# Mutating a nanobody against a dioxygenase

Target, a dioxygenase (possibly one domain of it): MDHIVLNVRDVERALTWYTEKLGLEVVRVEEWRARTVPFPSVRLNSSTIIDFFSTSKLPDDASNAPTNLNHFCVVVDPTILSELIVSGHFTAEEIVQPPCKRFGARGDGTSLYVRDPDGNEVEVRYYPWNPDDAVQKVHI

Starting nanobody, numbered sequentially rather than by an antibody scheme: EVQLVESGGGLVQAGGSLRLSCAASGSTSDILLMGWYRQAPGKQRVVVASILTSGRTNYSNSVKGRFTISRDNAKNTVYLQMNSLKPEDTAVYYCWLLHGKYGAYWGQGTQVTVSS

All structures and changes in binding described here are computed predictions, not measurements.

## 1. L33G

Binder L33, in CDR1, rests against S82 in a target helix. Replacing it with glycine is predicted to impair binding. The model finds no reliable placement for the variant, so its contacts are unknown. Removing the side chain probably leaves a gap against the helix and makes the loop more flexible.

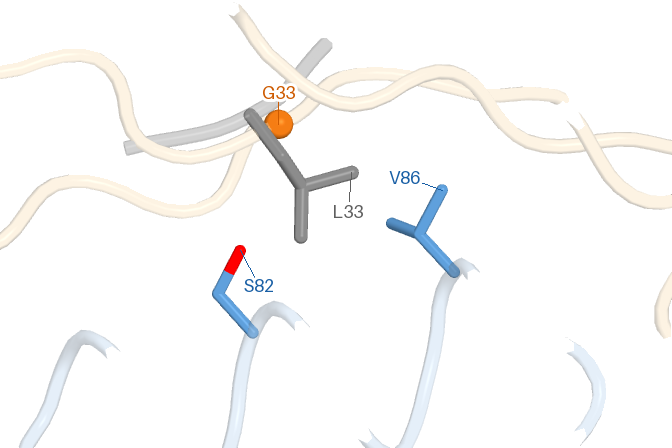
L33G near target S82 and V86, with the old side chain in gray, the new residue in orange and target residues in blue. Only one of the repeated predictions is pictured each time, with dashes for its possible hydrogen bonds; the text follows the consensus of the predictions, so the two can differ.

## 2. I51Q+L52V+G100R

In the binder's CDR2, I51 has no stable contact and L52 lies against target S82 and V86. In CDR3, G100 forms a backbone-to-backbone hydrogen bond with target W129. The three mutations together are computed to be favorable, and this variant becomes the working design.

V52 keeps the leucine's partners, Q51 grazes target V86, and R100 trades the hydrogen bond for packing against target P78. Binder L32 shifts from target W129 to Y126. The long arginine may help by covering a proline ring that glycine cannot reach, though no mutation is tested alone here.

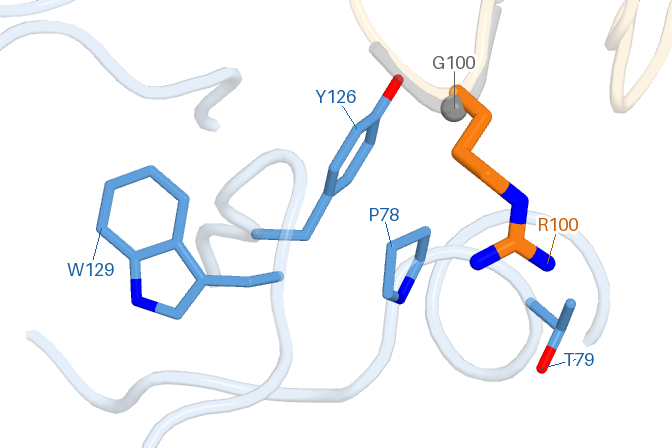
G100R beside target P78, T79, Y126 and W129.

## 3. L98M+R100L

Both CDR3 residues lean on prolines: L98 on target P99, and R100 on target P78. By the model, the variant is less likely to bind than the working design, and its position on the target is uncertain. Flexible methionine may fit less snugly than branched leucine, or position 100 may prefer a side chain with a polar tip that can face water.

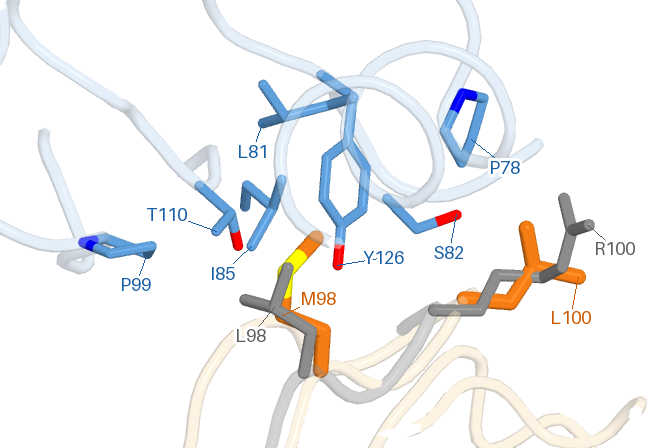
L98M+R100L with nearby target residues, including P78, S82 and P99.

## 4. L33P

In the working design, L33 touches both S82 and I85 of the target. Proline here is computed to be unfavorable, and no dependable complex emerges. Although nonpolar, proline has a shorter reach and constrains the backbone. Taken with L33G, this suggests that leucine's length matters for meeting the helix.

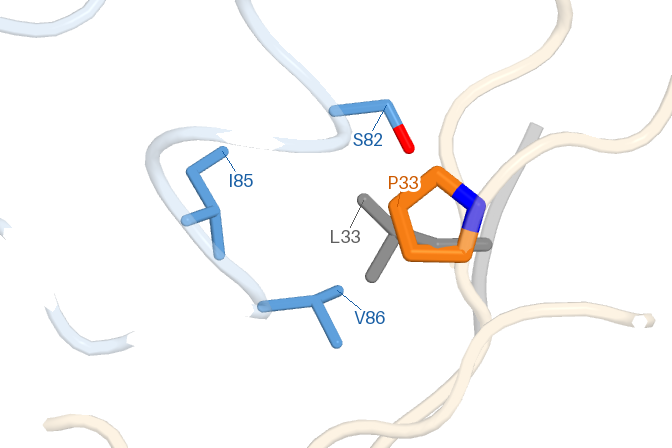
L33P facing target S82, I85 and V86.

## 5. L32F

This mutation puts an aromatic ring in place of binder L32, which sits against target P78 and Y126. It is predicted to impair binding severely. The model cannot place the variant with confidence. A plausible reason is that the space beside the start of the helix accepts leucine but is too tight for a broad, rigid ring.

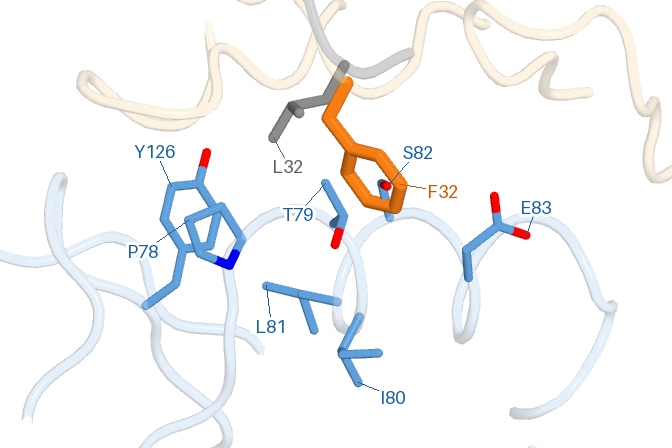
L32F laid onto the working design's pose, near target P78, T79, S82 and Y126.

## 6. S54R+L98M

Binder S54, in CDR2, only brushes target E83, while L98 contacts target P99. The pair is computed to be unfavorable and yields no trustworthy structure. Arginine could in principle pair with the glutamate, but nothing shows that it does. L98M is shared with variant 3, which casts suspicion on the methionine without isolating it.

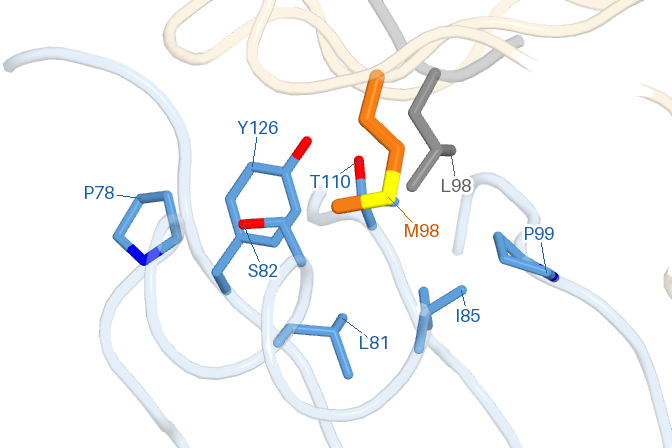
L98M among target residues including S82, I85, P99 and Y126.

## 7. R56K+L98R

R56 in the binder's CDR2 forms a salt bridge with target E83, and L98 lies against target P99. With lysine and arginine in their places, the nanobody is far less likely to bind, by the model. Its contacts cannot be assigned. L98R may push a charge into largely nonpolar surroundings, while the shorter lysine may bridge to the glutamate less well.

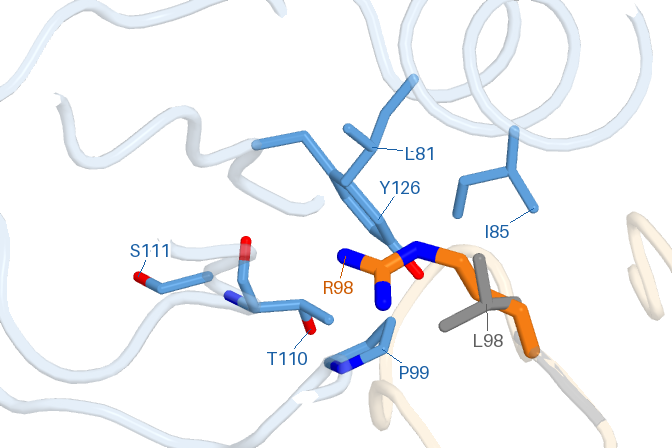
L98R superimposed on the working design's pose, with target L81, I85, P99 and Y126.

## 8. S54Y+R56Y+R100G

Tyrosines replace binder S54, which skims target E83, and R56, which pairs with its charge. R100, resting on target P78, returns to glycine. The combination is computed to be strongly unfavorable, with no convincing bound arrangement. Giving up both a salt bridge and proline packing probably loosens the hold on two parts of the same helix.

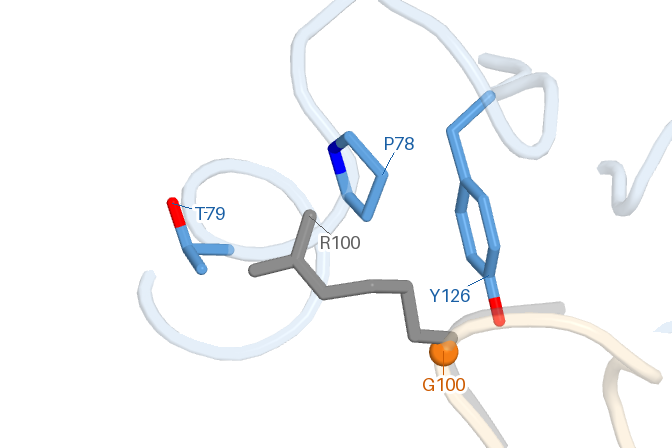
R100G laid onto the working design's pose, beside target P78, T79 and Y126.

## 9. S54Y+R56Y

The same tyrosines replace the two binder residues facing target E83, this time with R100 retained. The variant is predicted to impair binding, though less than variant 8. Its placement is again uncertain, but tyrosine cannot form the salt bridge, which may explain the loss. Since the two variants differ only by R100G, arginine appears to serve better than glycine at position 100.

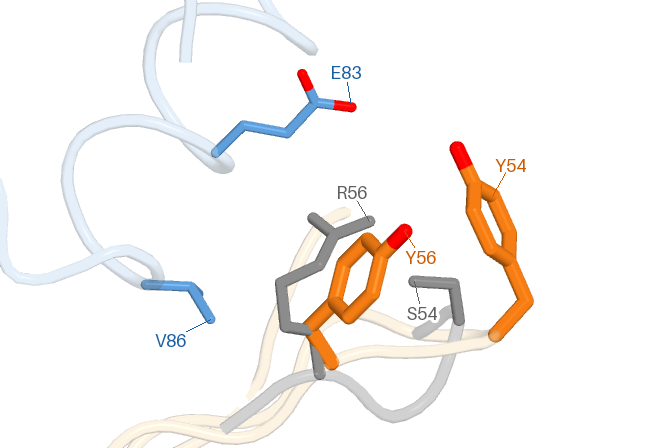
S54Y+R56Y opposite target E83 and V86.

## 10. A104V

Binder A104, in CDR3, touches target P99. Enlarging it to valine is predicted to improve binding, and the mutation joins the working design.

V104 reaches target C100 and T110 as well as P99, and binder W106 gains a hydrogen bond to the backbone of target P99. Binder L98 moves from target P99 to S82, and L32 loses target Y126. Valine's extra methyl groups probably fill space against the target's strands that alanine leaves empty.

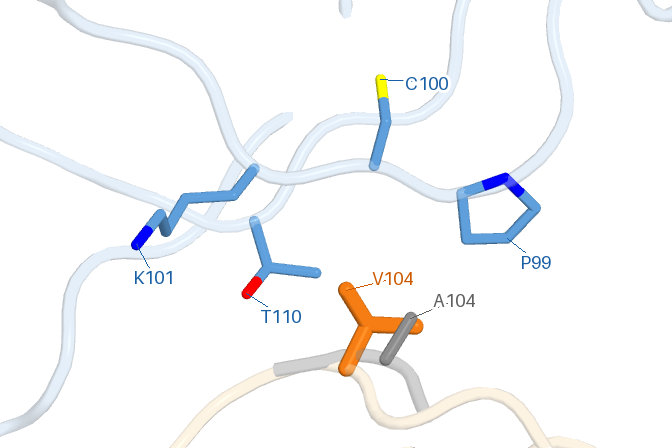
A104V with target P99, C100, K101 and T110.

## 11. D30G+K101R+V104A

Binder D30 has no lasting contact, binder K101 grazes target P128 and W129, and V104 covers target P99, C100 and T110. The model rates this variant less likely to bind.

G30 still has no partner, R101 brushes only target P128, and A104 keeps only target P99. The hydrogen bond from binder W106 also disappears. These losses undo gains seen in variant 10, making V104A the likeliest cause, although the other mutations may contribute.

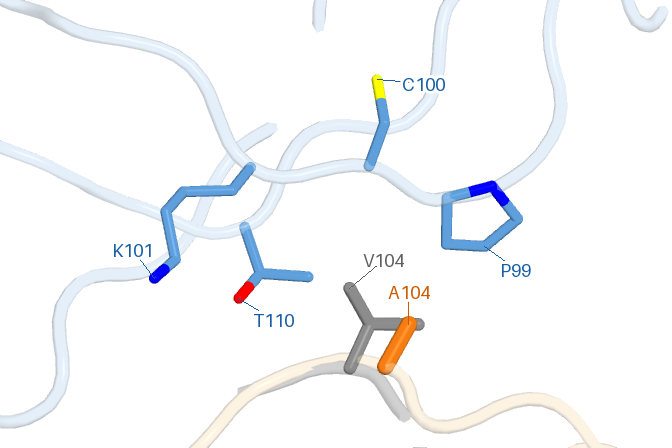
V104A with target P99, C100, K101 and T110.

## 12. H99R+R100Y+G103T

In CDR3, H99 makes a backbone hydrogen bond to target Y126. R100 lies on target P78 and now also hydrogen-bonds to T79, while G103 lightly touches target T110 and Y126. Changing all three is predicted to impair binding sharply, and the model settles on no clear complex. The new shapes may crowd the target or distort the loop, particularly where a branched threonine replaces flexible glycine.

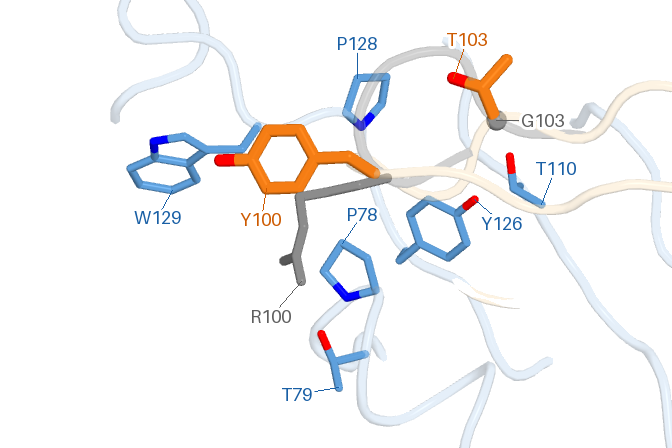
R100Y+G103T overlaid on the working design's pose, near target P78, T79, T110 and Y126.

## 13. R100L+K101R+V104A

Binder R100 contacts target P78 and T79, binder K101 skims target P128 and W129, and V104 meets target P99, C100 and T110. This set is computed to be highly unfavorable and gives no reliable pose. It shares two mutations with variant 11 but fares worse, carrying R100L in place of D30G. That hints that a purely hydrophobic side chain suits position 100 poorly.

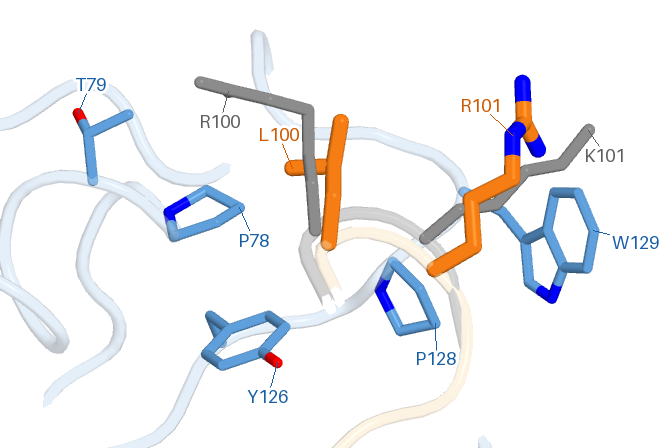
R100L+K101R near target P78, T79, P128 and W129.

## 14. R100E

This mutation reverses the charge of binder R100, which sits on target P78 and hydrogen-bonds to T79. Predicted binding is essentially unchanged, and the working design keeps arginine.

E100 still covers target P78 but lacks the hydrogen bond, and binder V52 loses touch with target S82. Neither the positive charge nor that bond seems essential. Arginine and glutamate both offer a carbon stem for the proline and a polar end, which may be what this position needs.

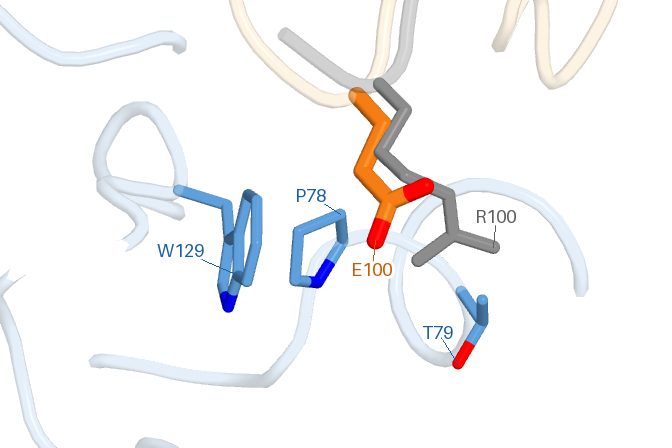
R100E beside target P78, T79 and W129.

## 15. V52N+H99I+K101F

Binder V52 rests against target S82 and V86, H99 has its backbone hydrogen bond to target Y126, and binder K101 just reaches target P128 and W129. By the model, the variant is much less likely to bind, and its contacts remain unresolved. Polar asparagine may be a poor partner for target V86, and two new hydrophobic residues may reshape CDR3. These effects cannot be separated.

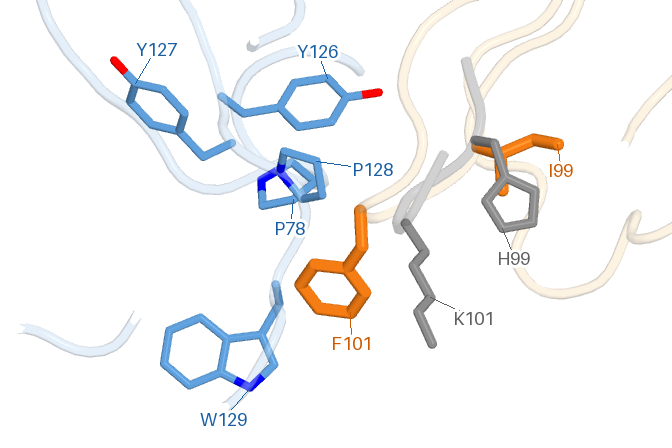
H99I+K101F laid onto the working design's pose, with target Y126, P128 and W129.

## 16. S29F+W96M

S29 in CDR1 makes no steady contact, whereas W96 at the base of CDR3 presses on target I85 and P99. The pair is computed to be favorable, and both mutations are carried forward.

F29 finds no stable partner either, and M96 only grazes the residues that tryptophan covered. Binder Q44, in the framework, gains a hydrogen bond to the backbone of target I95. The contacts at the mutated positions do not explain the gain, though a smaller residue at 96 might let the framework settle closer.

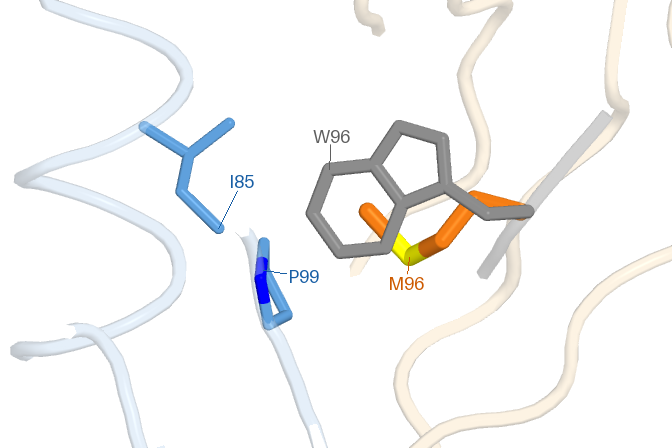
W96M next to target I85 and P99.

## 17. Y102E+G103Y

Binder Y102 has no consistent contact, and G103 makes only glancing contact with target T110 and Y126. Together these mutations are predicted to improve binding, and they enter the working design.

Y103 lies against target K101, D108, G109 and P128, while E102 brushes target T110, Y126 and P128. Binder R100 adds packing and a backbone-to-backbone hydrogen bond with target W129, and L32 picks up target T79. Shifting the aromatic ring along by one position seems to bring it onto a useful surface, although neither mutation is tested separately.

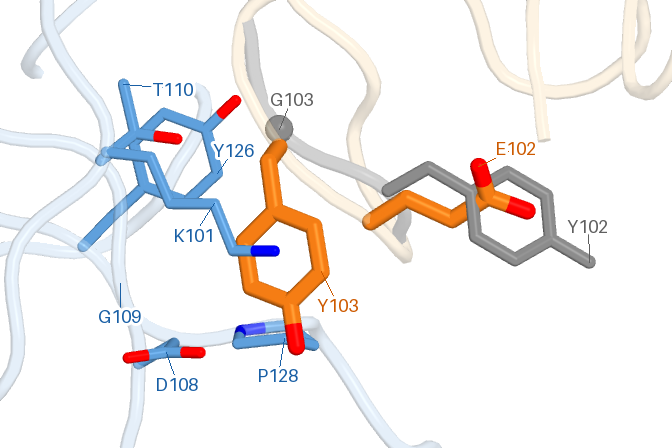
Y102E+G103Y with target K101, D108, G109, T110, Y126 and P128.

## 18. S50T+L98G

Binder S50, in CDR2, lightly touches target I85 and V86, and L98 now leans on target S82. The variant is computed to be very unfavorable and cannot be placed reliably. Glycine probably leaves a cavity and loosens CDR3, though threonine's extra methyl group could also crowd the helix.

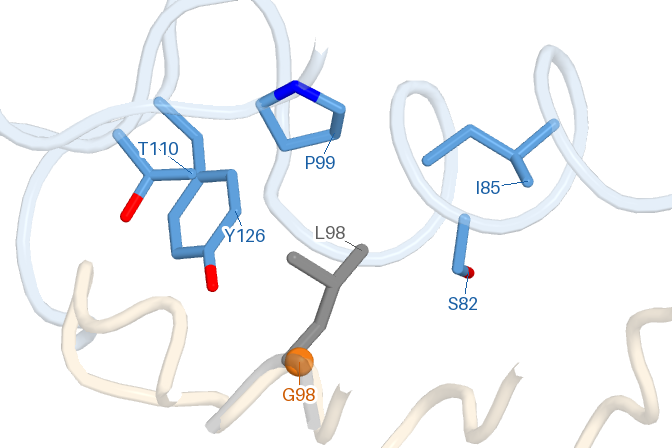
L98G superimposed on the working design's pose, near target S82, I85 and P99.

## The final design and what the target wants

The best design is variant 17, which carries S29F+I51Q+L52V+W96M+G100R+Y102E+G103Y+A104V. By the model, it is far more likely to bind than the starting nanobody, and its interface is predicted with confidence.

Final sequence: EVQLVESGGGLVQAGGSLRLSCAASGSTFDILLMGWYRQAPGKQRVVVASQVTSGRTNYSNSVKGRFTISRDNAKNTVYLQMNSLKPEDTAVYYCMLLHRKEYVYWGQGTQVTVSS

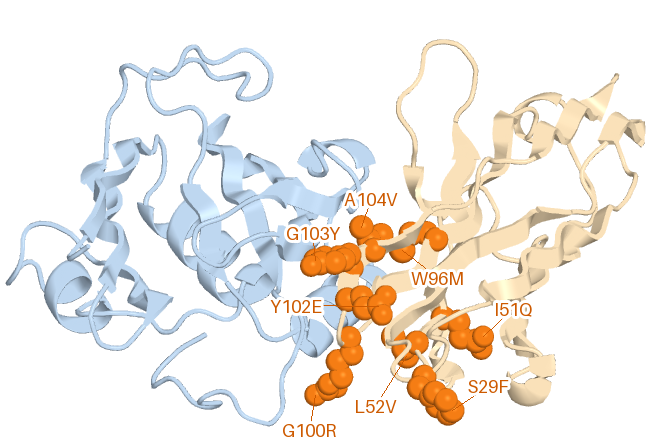
The whole final complex, with the target in pale blue, the binder in pale orange and side chains that differ from the start as orange spheres.

Along the target helix from P78 to V86, the predictions favor moderately sized aliphatic side chains: binder L32 on target P78 and T79, L33 on target S82 and I85, V52 on target V86, and L98 on target S82. Binder N58 also contacts target V86, and R56 supplies a positive partner for target E83.

On the neighboring strands and loops, they favor a small branched residue at binder 104, against target P99, C100 and T110. This is the only gain traced to a single mutation. Tyrosine at 103, introduced with glutamate at 102, extends the interface to target K101, D108, G109 and P128. Binder position 100 appears to want a long side chain with a polar end, of either charge. Backbone hydrogen bonds tie binder H99, R100 and V104 to target Y126, W129 and T110, respectively. The framework takes part too, with aromatic Y37 and W106 covering target P98 and P99, and Q44 bonding to the backbone of target I95.

The predictions argue most directly against phenylalanine at binder 32 and glycine or proline at 33. On evidence from combined mutations, they also disfavor replacing binder R56, L98 or H99, and putting glycine or leucine at 100. They favor keeping valine at 104 over shrinking it to alanine.